Q: The target is a DUF4251 domain-containing protein from Sphingobacteriaceae, possibly just one domain of it: MKTYKIRLWIMLLIMLSCFSVQAQKKDKQVAVKNMIDKRNYNFIAQTAIPTSGRTWNLTTEYTLTVTKDSIMCYLPYFGRAYVAPMDPTKGGIEFKSKKFDYKSVKGRKGGWDITITPNDTEDVRQLQLSISDDGYASLNVNSNNRQAISFNGYIEENTPKK

The starting design is a 91-residue minibinder: SISPSDKEKIIIHLILDILSTILMKIVVKPHLKAIIKTRKNLKMMEGNKGDKRYKEYEKEYKTLIKQLIINIILYIISQILGKEEIIKLLQ

Modelled complex:
């Protein structure tokens, strides 16, 4: 086989690797966009970043579930409380909201900046969720009775009924 | 002296040198971007290696690194084949 044919075959192999990388990136972006457009997704927290103190790596599945008609939050809390909770055994950020404002805008560098303002919770004033095109996300929780806390993690599809 | 047929072959390999280098430049940039992004995701999850997403990113990272190395080796092989053929034709 002539040497130039071998070189052309090598160039084809290198070119095919480019398509694999590009197709994989686009598939992730489409999946993330669909979850946000449907407003039906889970934020899975991996790291908790309190306003003061150290960063905590999370080993238990802590989630924020976002749907069109409800927000379900099960997240830990690390930091200072300004007001003692009514239930002294309640240490985390745990609530379900059925009355909330939801605003989604395009992020400055792509992705989405989402602001959720619950109207029926005692402590949580605002949730600020920044989601990148590839599903990586960060969440800032602003509270009335406790210092703000941030989380890093990712979003994934909400698979109900399992 | 160099025959017209041998001149044509030398020119073809010089053109392939240029084209393969351009192709490599086009392929490397998005490949490196994907590697950097996947590494950032792995660093974020460093404290929770049992998470299902960590293993997915780890597999993705290893695959991207392997693919880049293979592409570099293929490029080097292509350039060596071209150089050896040109030297052979100039003898």
């Amino acid at each position: 086989m002539k040497t130039y044919k071998i070189r052309l075959w090598i160039m084809l192999l290198i070119m095919l690797s480019c398509f694999s990388v590009q197709a994989q990136k686009k598939d992730k972006q489409v999946a993330v966009k669909n979850m946000i457009d449907k407003r039906n997704y889970n934020f899975i927290a991996q790291t908790a970043i309190p306003t003061s103190g150290r960063t905590w790596n999370l080993t238990t599945e802590y989630t924020l579930t976002v749907t069109k008609d409800s927000i379900m939050c099960y997240l830990p809390y690390f930091g200072r409380a300004y007001v003692a909770p009514m239930d002294p055994t309640k240490g985390g950020i745990e609530f379900k909201s059925k009355k909330f404002d939801y605003k989604s805008v395009k992020g400055r560098k792509g992705g989405w900046d989402i602001t959720i303002t619950p109207n029926d919770t005692e402590d949580v004033r605002q949730l600020q969720l920044s989601i990148s095109d590839d599903g990586y996300a960060s969440l800032n929780v602003n509270s009335n009775n406790r210092q703000a806390i941030s989380f890093n993690g990712y979003i994934e599809e909400n698979t109900p009924k399992k | 002296s160099i025959s017209p047929s041998d001149k044509e072959k030398i020119i073809i390999h010089l053109i392939l040198d240029i084209l393969s280098t351009i192709l490599m430049k086009i392929v490397v940039k998005p490949h490196l971007k994907a590697i950097i992004k996947t590494r950032k995701n792995l660093k974020m999850m460093e404290g929770n290696k049992g998470d299902k997403r960590y293993k997915e990113y780890e597999k993705e990272y290893k695959t991207l690194i392997k693919q880049l190395i293979i592409n570099i080796i293929l490029y080097i092989i292509s350039q060596i084949l071209g150089k050896e053929e040109i030297i052979k034709l100039l003898q």

Where does it sit?

A: Its two helices lie along the target's largely hydrophobic helical stretch, Thr3 to Lys28, and reach strands bearing Gln46, Tyr136 and Tyr154. All structures and binding outcomes here are computed predictions, not measurements.

Q: What does binder Leu81 to Phe do in the second helix?

A: It is predicted to be harmless. Leucine grazes target Thr3, Ile6, Arg7 and Ile10; the ring rests more fully on the first three, without benefit. The start remains the running best.

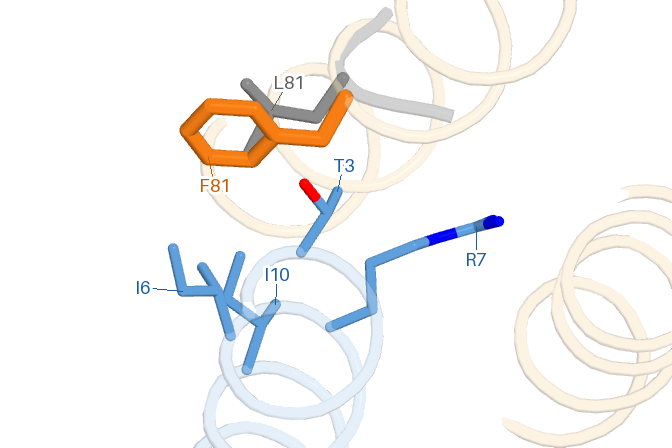
Leu81 to Phe near target Thr3, Ile6, Arg7 and Ile10, with the old side chain gray, the new orange and target residues blue. The close-ups each come from a single predicted structure, whose polar contacts are dashed; the text follows the consensus of the predictions, so the two can differ.

Q: And binder Leu16 to Ile, in the first helix?

A: No change is predicted. Both isomers lie against target Tyr4, Arg7 and Leu8, so branching seems unimportant.

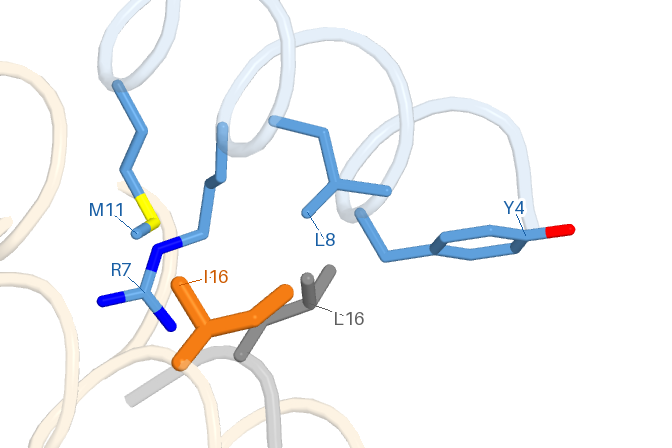
Leu16 to Ile beside target Tyr4, Arg7, Leu8 and Met11.

Q: Gly47 to Ser, in the binder's loop?

A: The prediction stays level. Glycine skims target Thr59 and serine skims Asn57, suggesting a peripheral position. Binder Arg53 adds a hydrogen bond to the target's Ile155 backbone.

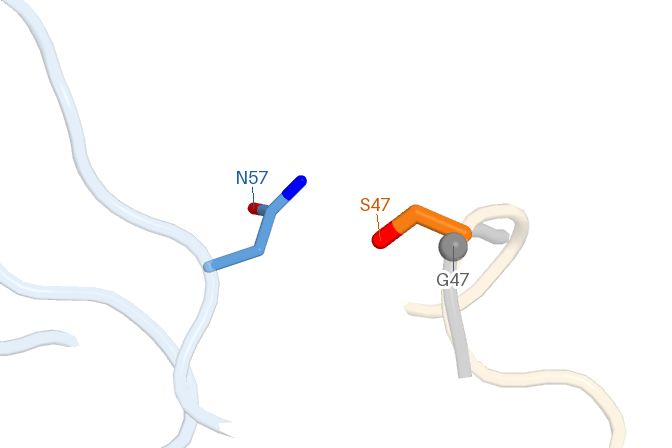
Gly47 to Ser near target Asn57.

Q: Glu85 to Asp, late in the binder's second helix?

A: This is predicted to be harmless. The shorter acid still touches target Thr3 but loses its hydrogen bond there, while binder Asp51 gains one to target Gln46.

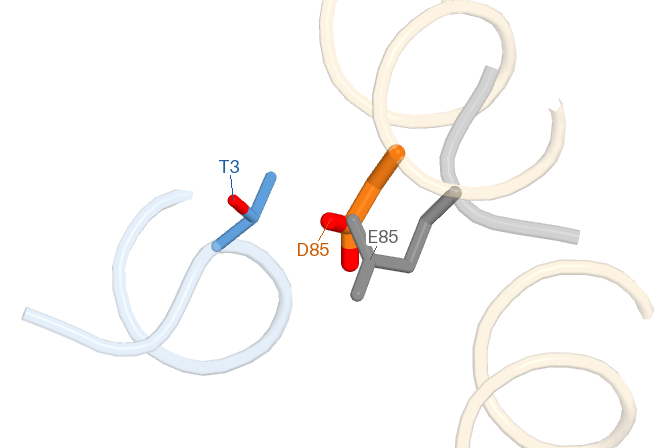
Glu85 to Asp beside target Thr3.

Q: Asp17 to Ser, in the binder's first helix?

A: Neither gain nor loss is predicted. A salt bridge with target Arg7 becomes a hydrogen bond, so a neutral polar partner apparently suffices.

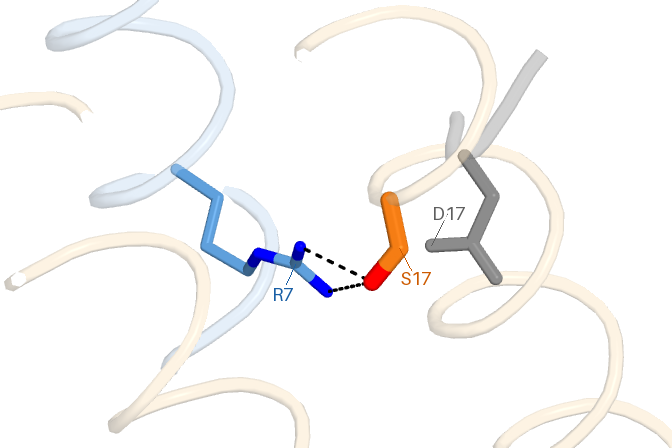
Asp17 to Ser beside target Arg7.

Q: Ile12 to Leu, on that same helix?

A: The mutant is predicted to match the running best. Leucine settles against target Tyr4, which isoleucine only brushes, but this seems to add little.

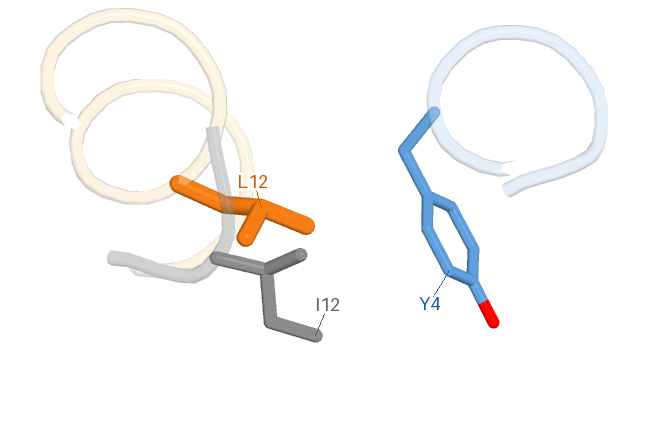
Ile12 to Leu beside target Tyr4.

Q: What about Ile12 to Leu with Met24 to Arg, further along?

A: Together they are predicted to be harmless. Leucine again meets target Tyr4, while arginine gives up methionine's contact with target Ile14 and finds no lasting partner. That contact looks dispensable.

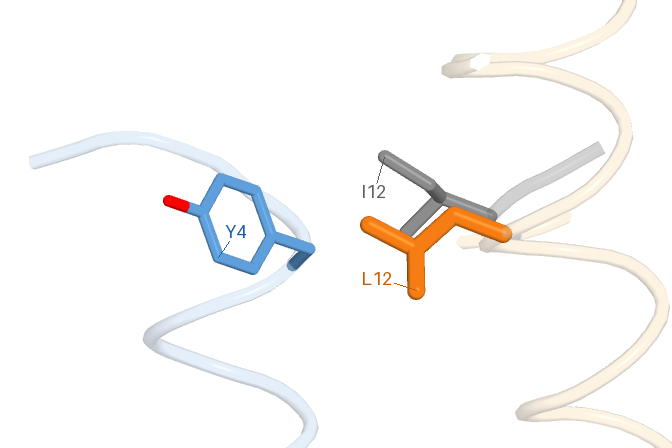
Ile12 to Leu in the double mutant, with target Tyr4.

Q: And binder Asp17 to Ser with Met45 to Gln?

A: The predicted result is a tie. Serine hydrogen-bonds to target Arg7 again, and late in the first helix, glutamine trades methionine's packing against target Gln46 for a hydrogen bond, perhaps an even exchange.

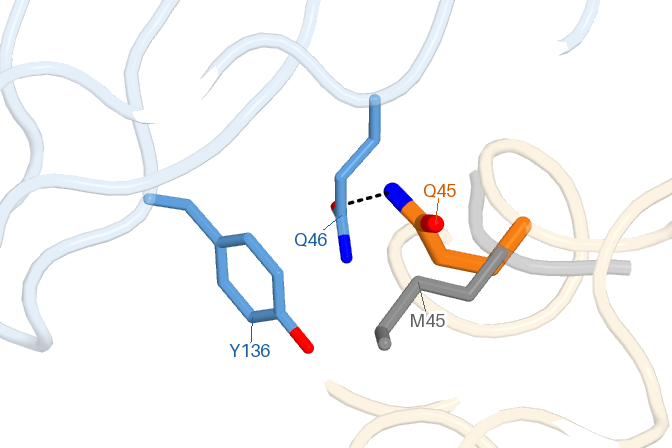
Met45 to Gln near target Gln46 and Tyr136.

Q: Glu60 to Leu, in the binder's second helix?

A: Predicted binding holds steady. The salt bridge to target Lys28 disappears and leucine hardly reaches target Gln24, suggesting that the bridge contributes little.

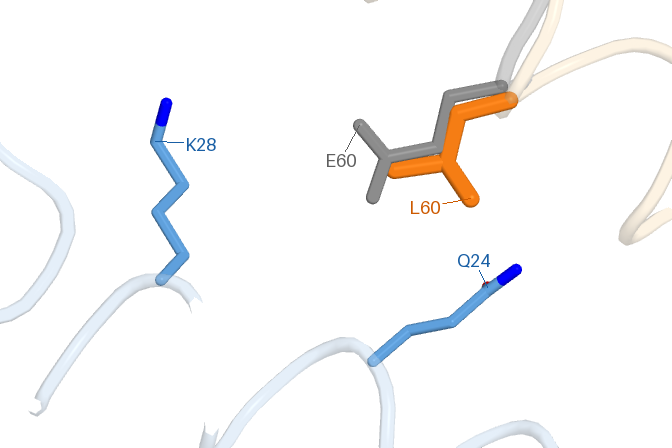
Glu60 to Leu near target Gln24 and Lys28.

Q: Arg53 to Tyr, early in that helix?

A: It makes no predicted difference. Tyrosine keeps arginine's contact with target Tyr154 and adds packing and a backbone hydrogen bond with target Tyr136. The contacts don't explain why this brings nothing. The running best is still the start.

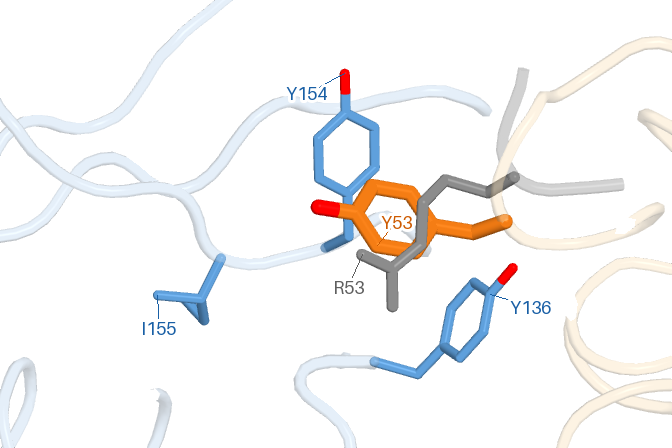
Arg53 to Tyr among target Tyr136, Tyr154 and Ile155.

Q: And binder Arg53 to Lys?

A: That gives a predicted gain and becomes the running best. Lysine lies against target Tyr154, as arginine does. Binder Asn48 gains a hydrogen bond to the target's Gln46 backbone, and binder Leu64 replaces His31 against target Val21. Being slimmer than arginine or tyrosine, lysine may let the nearby loop settle, though its own contacts show no cause.

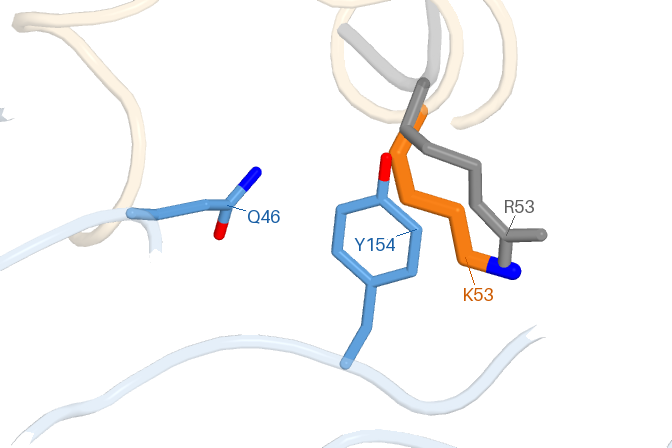
Arg53 to Lys near target Gln46 and Tyr154.

Q: With Lys53 kept, what about binder Leu74 to Tyr?

A: The mutation is predicted to be harmless, and is not retained. Either side chain reaches from the second helix to target Ile10, Leu13 and Ile14, a greasy patch that leucine seems to cover adequately.

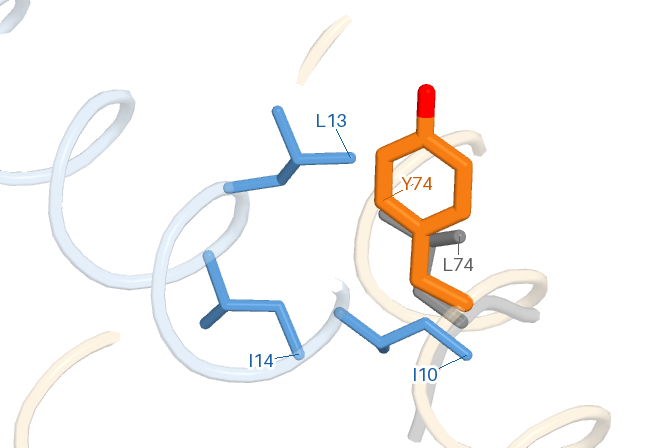
Leu74 to Tyr against target Ile10, Leu13 and Ile14.

Q: Pro30 to Ile, in the binder's first helix?

A: This is predicted to be helpful, and joins Lys53 in the running best. Proline merely brushes target Gln22, whereas isoleucine nestles against target Cys18 and Val21. Binder His31 now touches target Ser17 and Val21, hydrogen-bonding to the serine, though some contacts elsewhere lapse, including binder Asn48's new bond. Isoleucine probably suits this nonpolar surface, and removing proline may also regularize the helix.

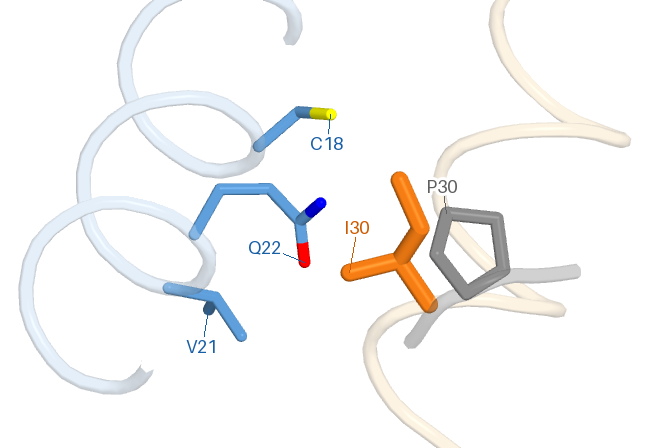
Pro30 to Ile beside target Cys18, Val21 and Gln22.

Q: Asn48 to Leu in the binder's loop, with Asn71 to Val in its second helix?

A: The pair brings a large predicted loss and is dropped. Leu48 presses against target Gln46 and Asn57, where asparagine only skirts Gln46, Leu58 and Thr59. Val71 keeps contact with target Ile14 but loses the hydrogen bond to target Ser17. Binder Ile30 also leaves target Val21, and binder Met44 leaves target Asn152 and Gly153. A missing polar anchor or a displaced loop could be responsible; neither mutation is tested alone.

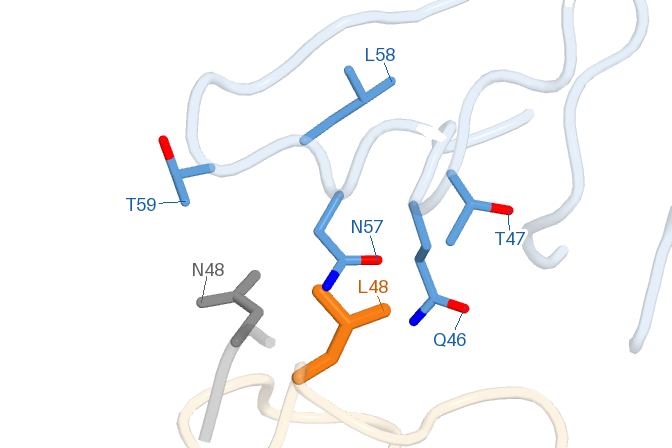
Asn48 to Leu among target Gln46, Thr47, Asn57, Leu58 and Thr59.

Q: Val27 to Ala in the binder's first helix, with Tyr57 to Asp in its second?

A: A predicted gain results, and both enter the running best. Alanine scarcely reaches target Ile14, which valine leans on. Aspartate touches and hydrogen-bonds to target Tyr136, whereas the old tyrosine has no consistent partner. Binder His31 gains contact with target Cys18, and binder Asn41 with target Tyr136, although some first-helix packing is lost and binder Lys33 nears the like-charged target Lys25. The new bond or the reduced bulk may help, but their effects can't be separated.

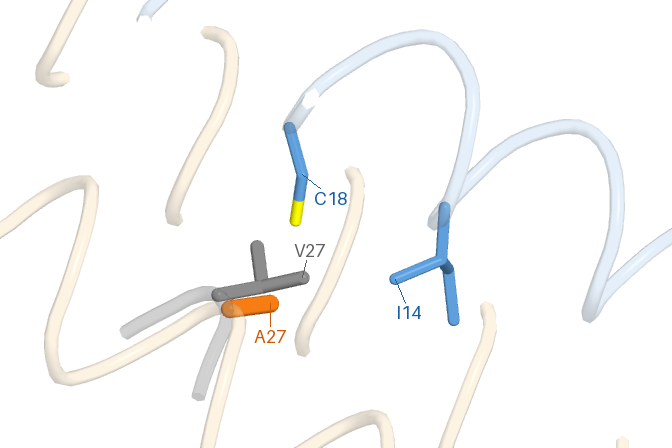
Val27 to Ala near target Ile14 and Cys18.

Q: Asn41 to His, in the binder's first helix?

A: No change is predicted, so asparagine stays. Both hydrogen-bond to target Asp134 and rest against target Tyr136, apparently doing the same job.

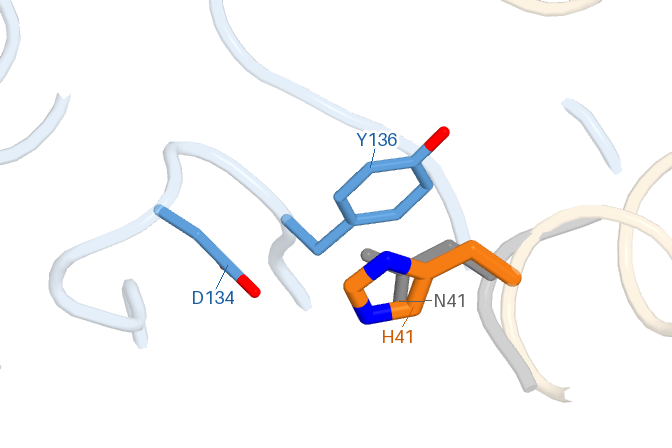
Asn41 to His beside target Asp134 and Tyr136.

Q: Ser20 to Thr on that helix, with Glu60 to Ala on the other?

A: They are predicted to be harmless, leaving the running best unchanged. Threonine, with its extra methyl, meets target Met11 more fully than serine. Alanine gives up contact with target Gln24 and the salt bridge to Lys28, which again looks expendable.

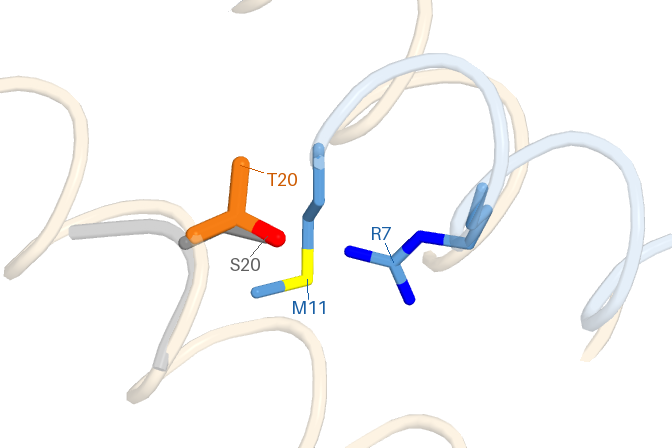
Ser20 to Thr near target Arg7 and Met11.

Q: Which design is best overall?

A: The one combining Val27 to Ala, Pro30 to Ile, Arg53 to Lys and Tyr57 to Asp, a large predicted gain over the start: SISPSDKEKIIIHLILDILSTILMKIAVKIHLKAIIKTRKNLKMMEGNKGDKKYKEDEKEYKTLIKQLIINIILYIISQILGKEEIIKLLQ

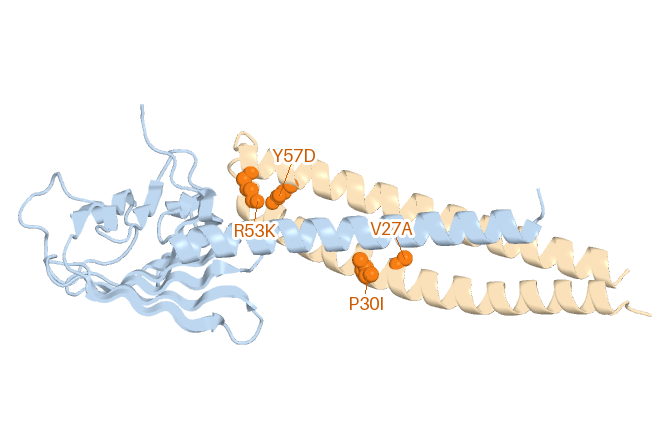
The final complex, with the target pale blue, the binder pale orange and side chains differing from the start as orange spheres.

Q: What does this target want from a binder?

A: Along the target's helical stretch, the predictions favor hydrophobic side chains: binder Leu23 and Leu74 around target Ile14, and binder Ile30 against target Cys18 and Val21. Polar groups accompany them, with binder His13, Asp17, Ser78 and Gln79 surrounding target Arg7, and binder His31 and Asn71 bonding to target Ser17.

At the strands, binder Met44 and Met45 cover target Gln46 and Tyr136. There the predictions favor lysine over arginine or tyrosine at binder position 53, and Asp57 when paired with a small Ala27 over the target's helix.

They disfavor proline at binder position 30, and making Asn48 and Asn71 hydrophobic together. Larger rings at binder positions 74 and 81 offer no predicted advantage.